Researcher: The target is 5-formyltetrahydrofolate cyclo-ligase from Clostridium: MDKNYIRKEILKTRDDIEVVLKKEYDSIIFKRLINSDTYKNANKIFTYISFGSEVDTKEFIKYALSDNKEIYVPKTDKGKREMVAMKINSLDNMGVDKWGILEPKTVKEDKIGEEFDLIIMPGVAFDKFGNRIGYGGGYYDKYISRKNIKCPKIALAYDLQIIDKIQCEEHDIKADGIISNKEFIKM

The starting design is a 63-residue minibinder: MKRKPSKKELKEMLEELKELAEKIDIEDPAKRNEEAFKIIDKYTDDAEFLQKYPKEMGYFFNR

A model of the two together, with the target as the first chain:
């Protein structure tokens, strides 16, 4: 099974979700996440900042900050496959990476986090075993592997992104759970 | 001052990116993304401008 083909087809389907329905799905996923024990028990949370048709994380980030959580977001070194997790206090005054995705403007050493209670993972496709197809850059796989991350890794996905079986490599990073518009799948 | 494409240049840029995304023979995501950057660089150096076209960027960005 060709990962590039699956990636292309799922992205097209996700991009085609009608705007009102996408907002409804995002609201369902958001509520499921903040009401989960996984979220409630977490203090330090590393999350992607949503872009395009991704499950919205911006409302989650705003809520979690107001709920006194420490929120860390990716900062990438442009053109290199390295990232750091940087603490933020708001989504205001952010910069962008090469693709226009929000990120902190500069690396500040005192804002780098290395241990988390929860990671919110991006991805294009998932299965019920926790396998995932990412965007192809390998940033999260490399980061999680290199840092020996042991906290829960929860994917946010629309139900249409959850497929029957993904052919995986032995060292691919798995999700520990998937929160969708239909359910919270725990592995 | 950051460079932005004209309406014509924007249409050309988006069409080139669509054609690249539809190519089957590029199996290396990193190489495909480098080709996408070459296309974008012909028309603009303004990454904030790209926020307006998330569907087109979503096939290429690195996560």
């Amino acid at each position: 099974m060709d990962k590039n083909y699956i990636r292309k087809e799922i992205l097209k389907t996700r991009d085609d979700i009608e705007v009102v329905l996408k907002k409804e799905y995002d609201s369902i996923i958001f509520k499921r996440l903040i009401n989960s024990d996984t979220y409630k028990n977490a203090n330090k949370i590393f999350t992607y900042i949503s872009f395009g048709s991704e499950v919205d994380t911006k409302e989650f980030i705003k809520y979690a900050l107001s709920d006194n959580k420490e929120i860390y977001v990716p900062k990438t070194d442009k053109g290199k496959r390295e990232m750091v997790a940087m603490k933020i206090n708001s989504l205001d005054n952010m910069g962008v990476d090469k693709w226009g995705i929000l990120e902190p403007k500069t690396v500040k050493e005192d804002k780098i986090g290395e241990e988390f209670d929860l990671i919110i993972m991006p991805g294009v496709a998932f299965d019920k075993f926790g396998n995932r197809i990412g965007y192809g850059g390998g940033y999260y796989d490399k980061y999680i592997s290199r840092k020996n991350i042991k906290c829960p890794k929860i994917a946010l996905a629309y139900d249409l992104q959850i497929i029957d079986k993904i052919q995986c490599e032995e060292h691919d990073i798995k999700a520990d759970g998937i929160i969708s518009n239909k359910e919270f799948i725990k592995m | 001052m950051k460079r932005k494409p004209s309406k014509k240049e924007l249409k050309e840029m988006l069409e080139e990116l669509k054609e690249l995304a539809e190519k089957i023979d590029i199996e290396d995501p990193a190489k495909r993304n480098e080709e996408a950057f070459k296309i974008i660089d012909k028309y603009t150096d303004d990454a904030e401008f790209l926020q307006k076209y998330p569907k087109e960027m979503g096939y290429f960005f690195n996560r």

What does the site look like?

Modeller: It includes a helix near the target's N-terminus, running through Asn4, Lys8 and Asp15, a loop around Phe51 and Glu54, Arg81, the stretch around Lys98 and Trp99, and a glycine-rich loop following Tyr135. Every structure and outcome here is computed, and none is measured. Each design is compared with its parent, the best so far.

Researcher: Is the L50S variant, in the binder's third helix, a weaker or stronger predicted partner?

Modeller: Weaker, it appears. A hydrophobic side chain becomes small and polar, but neither version docks convincingly, so contacts can't explain the drop.

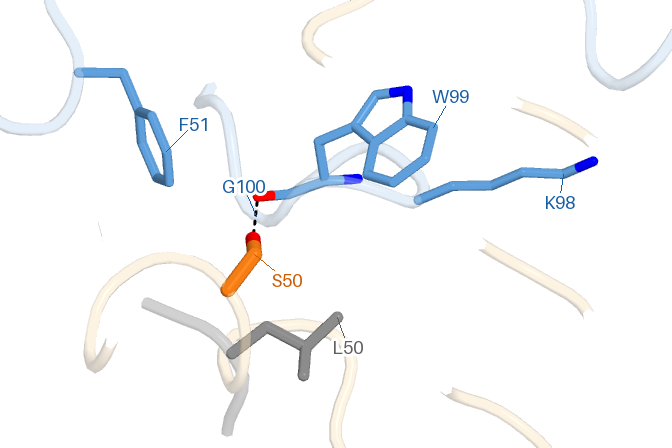
Close-up of L50S near target Lys98 and Trp99, with the old side chain gray, the new one orange and target residues blue. These views use one predicted model apiece and draw its polar contacts as dashes; the description keeps to bonds found in a majority of the models.

Researcher: Say whether N33D, G58A and F60M together raise predicted binding.

Modeller: They don't; they lower it. They add a charge to the second helix, a methyl to the fourth, and remove a ring from the tail. With no reliable placement, I can't single one out.

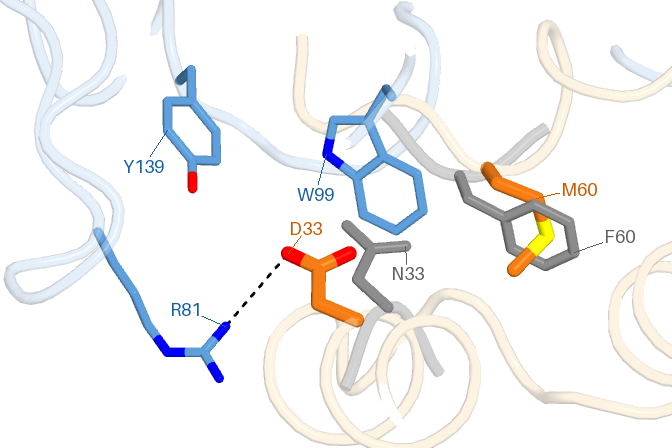
N33D and F60M with target Arg81, Trp99 and Tyr139, the old binder overlaid on the new pose.

Researcher: Up, down or flat: how does A30D affect modelled binding?

Modeller: Flat, roughly. The second helix gains a carboxylate, but the binder still has no settled position. The start remains the parent.

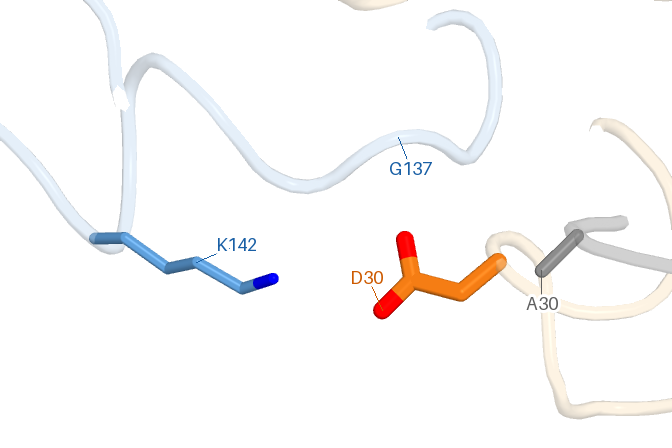
A30D with target Gly137 and Lys142.

Researcher: Would you expect I26L, E27R, Y59I and F60K to loosen the binder's hold?

Modeller: Yes, it is predicted to loosen. The loop after the first helix has a charge reversed and the tail loses aromatic rings, but the docking stays too uncertain to say which matters.

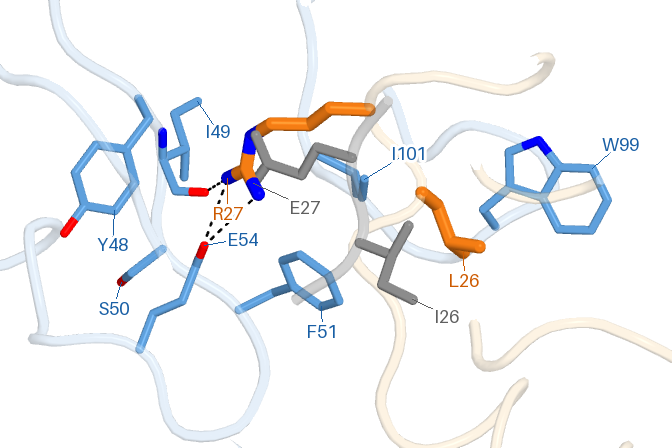
E27R and I26L with target Phe51, Glu54 and Trp99, the old binder overlaid on the new pose.

Researcher: Is the variant with I24M and N33F a weaker or stronger partner?

Modeller: Weaker, by prediction. The first helix gets a more flexible side chain and the second an aromatic one. Again there are no dependable contacts to interpret.

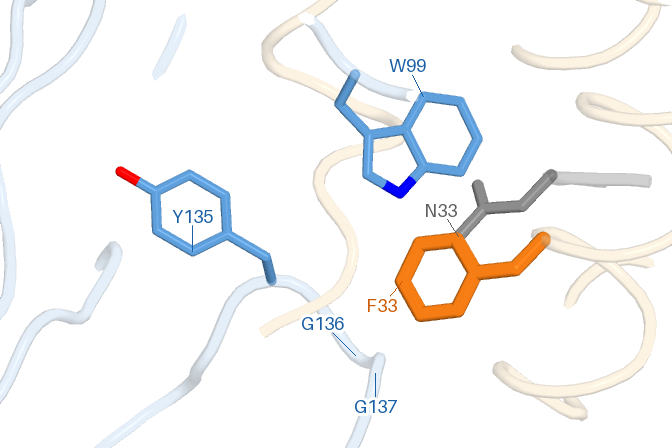
N33F with target Trp99, Tyr135, Gly136 and Gly137.

Researcher: Say whether N33F with F61I and N62P raises predicted binding.

Modeller: It does, and a credible pose emerges. The binder's Phe33 lies against target Gly136 and Gly137, whose lack of side chains lets a ring approach the backbone. In the tail, Ile61 nestles against target Phe51, Ile101 and Tyr135, while Pro62 meets Trp99 and Tyr139. Nonpolar side chains suit those surfaces, and proline may steady the tail, though no swap is isolated. This becomes the parent.

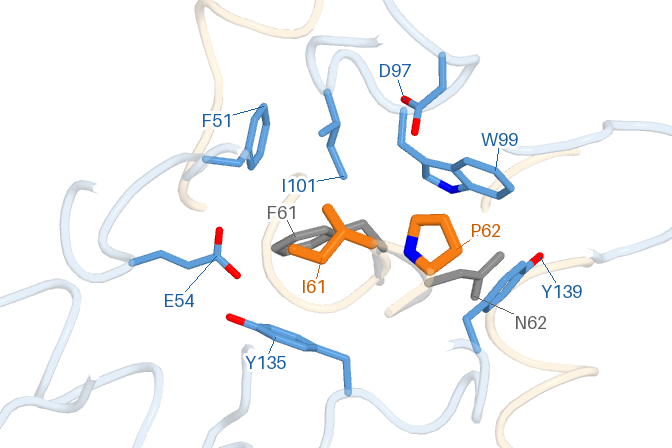
F61I and N62P with target Phe51, Trp99, Ile101, Tyr135 and Tyr139.

Researcher: Up, down or flat for R32Q, Y59Q and R63L?

Modeller: Far down in the prediction, and the pose is lost. In the parent, Arg32 hydrogen-bonds to target Asn4 and the Tyr135 backbone, despite sitting near the like-charged Arg7. Tyr59 rests on target Lys8 and Leu11. The terminal Arg63 reaches among target Tyr48, Ile101, Pro122 and Tyr135, hydrogen-bonds to the Ile49 backbone and forms a salt bridge with Glu54. Leucine can't supply those side-chain bonds, but any of these losses could contribute.

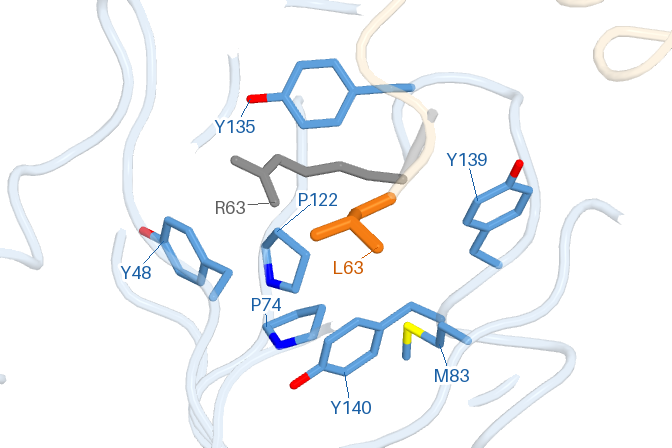
R63L with target Tyr48, Pro122 and Tyr135.

Researcher: Would you expect F60I to loosen the hold?

Modeller: Yes, it loosens in the model, and the docking turns uncertain. The binder's Phe60 only grazes target Trp99, so that contact hardly explains it. Perhaps the ring helps shape the tail, which would also fit the earlier methionine and lysine designs.

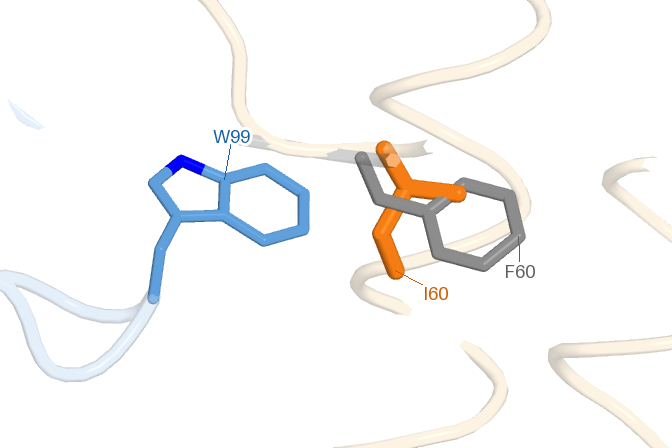
F60I with target Trp99.

Researcher: Is the G58S variant a weaker or stronger predicted partner?

Modeller: Stronger, it appears. In the fourth helix, Gly58 merely brushes target Leu11 and Tyr135, whereas serine hydrogen-bonds to Asp15. A small hydroxyl suits that carboxylate and seems to outweigh the binder's Tyr59 leaving Leu11 and its Ile61 leaving Ile101. Ser58 is carried forward.

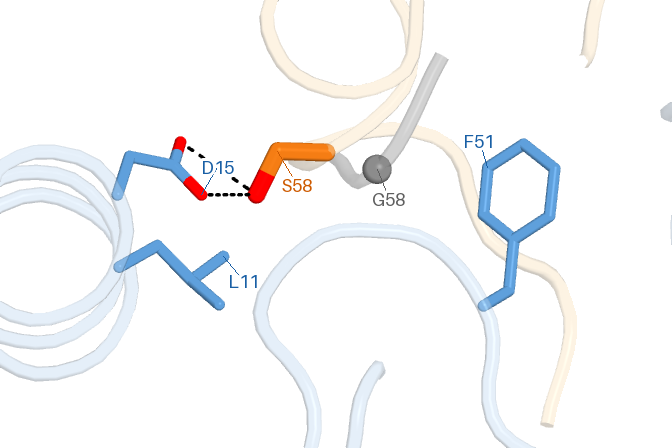
G58S with target Leu11, Asp15 and Phe51.

Researcher: Say whether R63F raises modelled binding.

Modeller: It doesn't; it lowers it, leaving no trustworthy pose. Phenylalanine might suit the pocket's nonpolar walls, but it can't pair with target Glu54 or donate a side-chain hydrogen bond to the Ile49 backbone. This lone swap suggests the pocket needs arginine's charged tip as well as bulk.

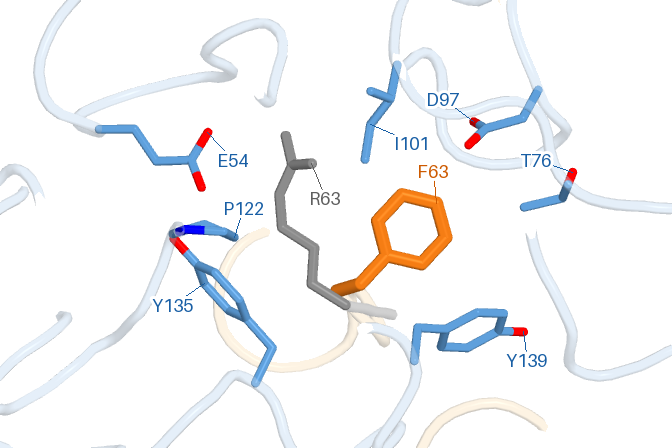
R63F with target Glu54, Ile101, Pro122 and Tyr135.

Researcher: Up, down or flat for E27Y, P29R, A47G and R63H?

Modeller: Sharply down, as computed, with no stable placement. In the parent, Glu27 just skims target Asn4, Pro29 sits on Gly136 and Ala47 on Lys98. Histidine is shorter than arginine and usually neutral, so it probably serves target Glu54 poorly, though the other swaps may share the blame.

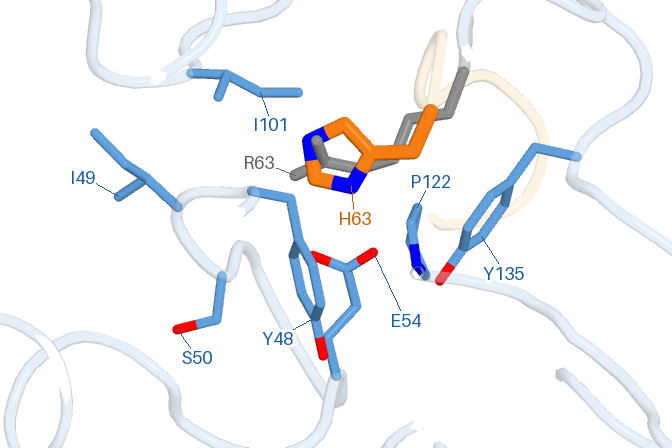
R63H with target Tyr48, Ile49, Glu54 and Tyr135.

Researcher: Would you expect F33D to loosen the hold?

Modeller: No, the predicted hold is about unchanged. Binder position 33 trades target Gly136 and Gly137 for a salt bridge with Arg81 and contact with Trp99. The binder's Ala36, Pro54 and Tyr59 gain packing, while Pro29 leaves target Gly136 and Ser58 loses its bond to Asp15. Gains and losses apparently cancel, so the ring isn't indispensable. The parent keeps Phe33.

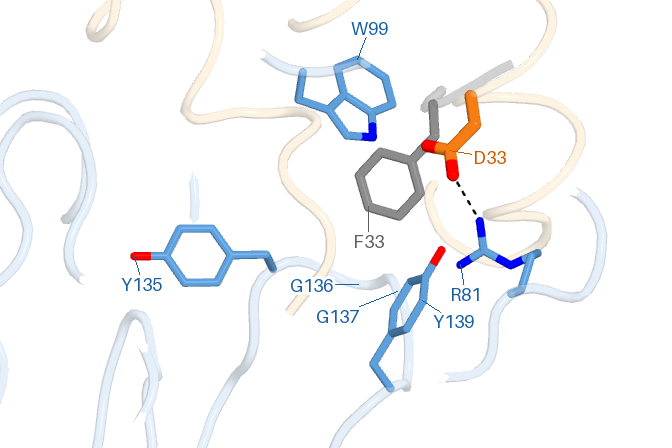
F33D with target Arg81, Trp99, Gly136 and Gly137.

Researcher: Is the variant with A47E and L50F, both in the third helix, weaker or stronger?

Modeller: Weaker, the prediction says. Glutamate might seem a match for target Lys98, yet it makes no lasting contact where alanine packed. Phe50 touches target Trp99 as leucine did. The binder gains bonds to the target's N-terminal helix, but its Phe33 leaves the glycine loop and Phe37 leaves Lys98. The larger side chains may be shifting the whole binder.

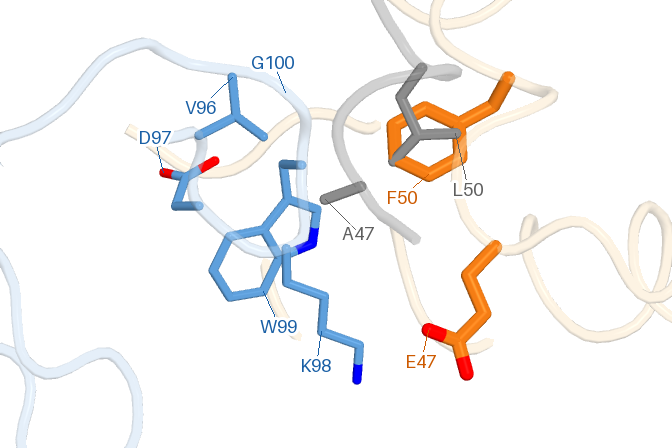
L50F and A47E with target Val96, Lys98 and Trp99.

Researcher: Say whether F37M raises predicted binding.

Modeller: It does. In the second helix, Phe37 leans on target Lys98, while methionine reaches both Lys98 and Trp99. The binder's Ile61 also regains target Ile101. A flexible nonpolar chain probably fits the lysine's stem and the tryptophan's ring better than a rigid ring does. Met37 joins the parent.

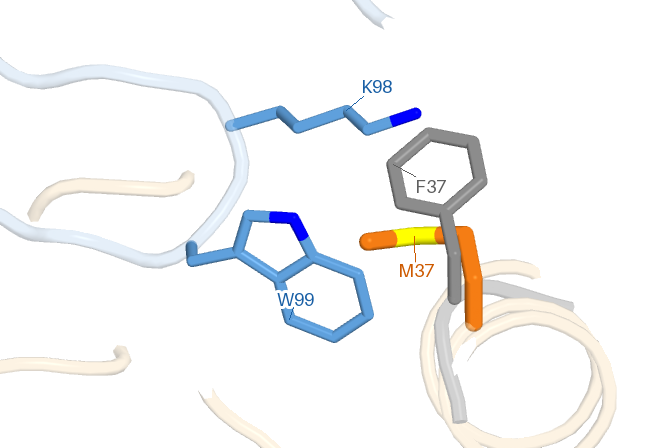
F37M with target Lys98 and Trp99.

Researcher: Up, down or flat for I24L with K55E?

Modeller: Far down in the model, and the binder no longer docks reliably. Its Ile24 has only glancing contact with target Lys8, while Lys55, in the fourth helix, lies against Asp15. Glutamate there would put acid beside acid. Repulsion is a plausible cause, although the swaps aren't separated.

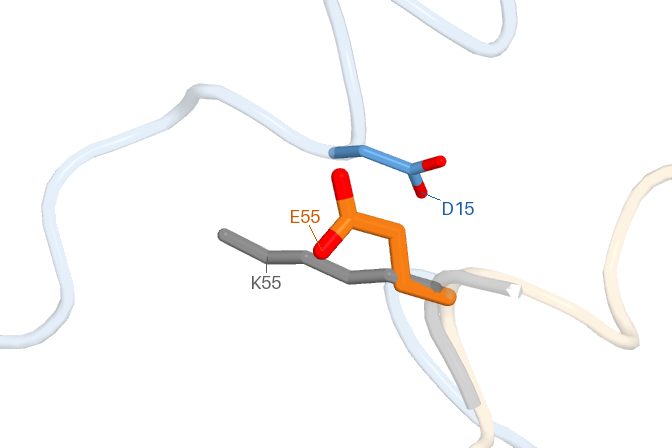
K55E with target Asp15.

Researcher: Would you expect A47P to loosen the hold?

Modeller: Yes, the predicted hold loosens greatly. Proline loses alanine's contact with target Lys98, Met37 comes off it too, and Phe33 leaves Gly136 and Gly137. New bonds to target Asn4 and Lys8, and Pro29 touching Gly137, don't compensate. This resembles the A47E design, suggesting that small, helix-friendly alanine lets the binder seat against Lys98.

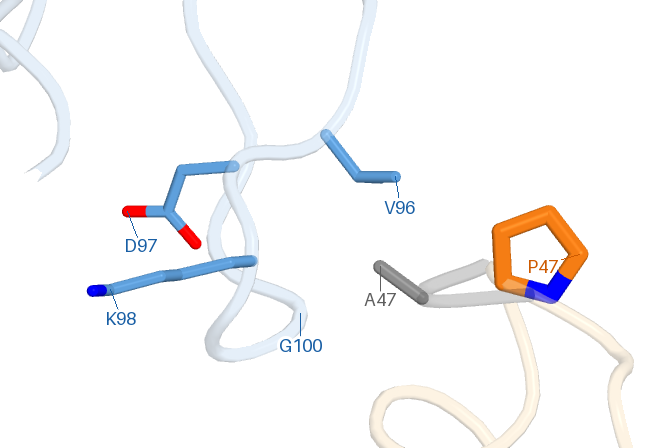
A47P with target Val96, Asp97, Lys98 and Gly100.

Researcher: Is the variant with E27L and A30D a weaker or stronger predicted partner?

Modeller: Stronger, it appears. Leu27 removes a negative charge near target Asp2 and makes a backbone hydrogen bond to Asn4. Asp30 forms a salt bridge with target Arg81, which alanine scarcely reached. The binder's Ile24 and Asp25 settle onto target Lys8, while Ala21, Met57 and Tyr59 give up contacts. Better charge matching is a likely reason, but the credit can't be divided. A30D alone was flat in the start, perhaps because no pose held it near Arg81. Both swaps stay.

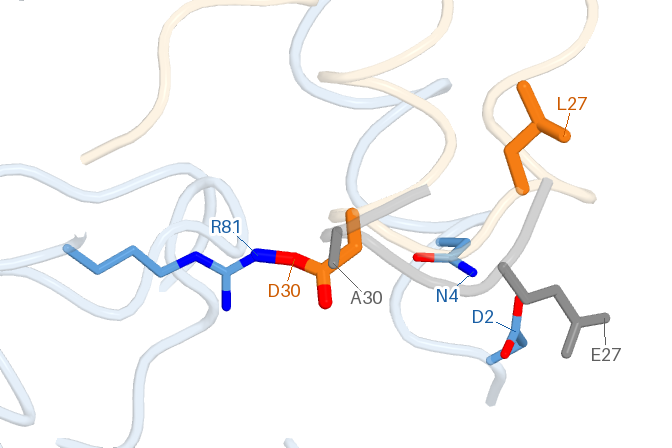
E27L and A30D with target Asp2, Asn4 and Arg81.

Researcher: Say whether I24M, D25E, E35K and F49L raise modelled binding.

Modeller: They do. In the first helix, Met24 extends isoleucine's contact with target Lys8 to Arg7. Glu25 lies on target Tyr5 and Lys8, though without aspartate's salt bridge. Positions 35 and 49 make no steady contact before or after. The binder's Tyr59 gains target Lys8 and Phe60 gains Trp99, while Phe33 loses Gly137. Broader packing may explain the gain, but no swap is isolated, and I24M also featured in an earlier, weaker design. All four are kept.

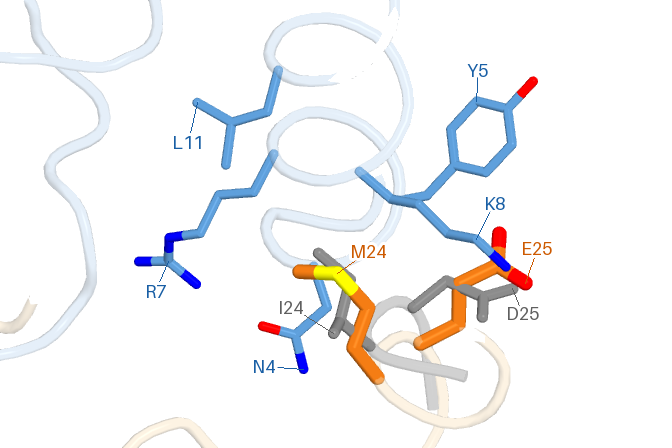
D25E and I24M with target Tyr5, Arg7 and Lys8.

Researcher: Which design is best overall?

Modeller: That last one, with a confidently modelled interface and far better predicted binding than the start. It carries I24M, D25E, E27L, A30D, N33F, E35K, F37M, F49L, G58S, F61I and N62P.

Its sequence is: MKRKPSKKELKEMLEELKELAEKMEILDPDKRFEKAMKIIDKYTDDAELLQKYPKEMSYFIPR

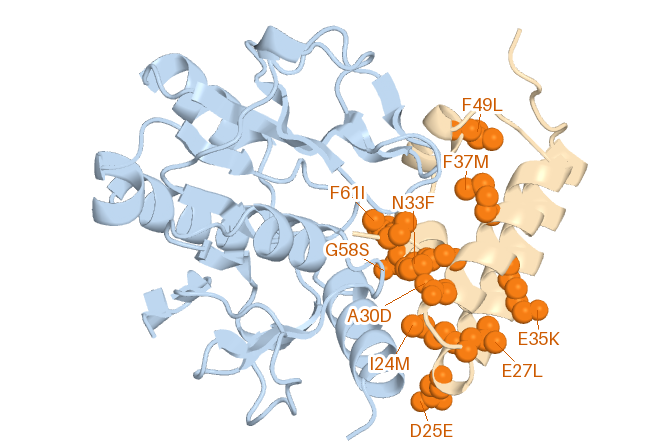
The final complex, target pale blue and binder pale orange, with side chains that differ from the start as orange spheres.

Researcher: So what does this target want from a binder?

Modeller: The predictions favor a tail with Arg63 reaching target Glu54 and the Ile49 backbone, Ile61 against Phe51, Ile101 and Tyr135, and Pro62 and Phe60 beside Trp99. They favor more nonpolar cover for target Lys98 and Trp99, from flexible Met37, small Ala47 and Leu50. Binder position 33 accepts either a ring on the glycine loop or an acid facing Arg81.

Around the edges, they favor a small hydrogen-bond donor at binder position 58 for target Asp15. On evidence from combined swaps, they also favor an acid at 30 for Arg81, an uncharged residue at 27 near Asp2, and long side chains at 24 and 25 along the target's N-terminal helix, with Arg32, Lys55 and Tyr59 retained.

They argue against replacing the binder's Arg63, putting isoleucine at 60 or proline at 47, and probably against a larger residue at 47 or an acid at 55 facing target Asp15.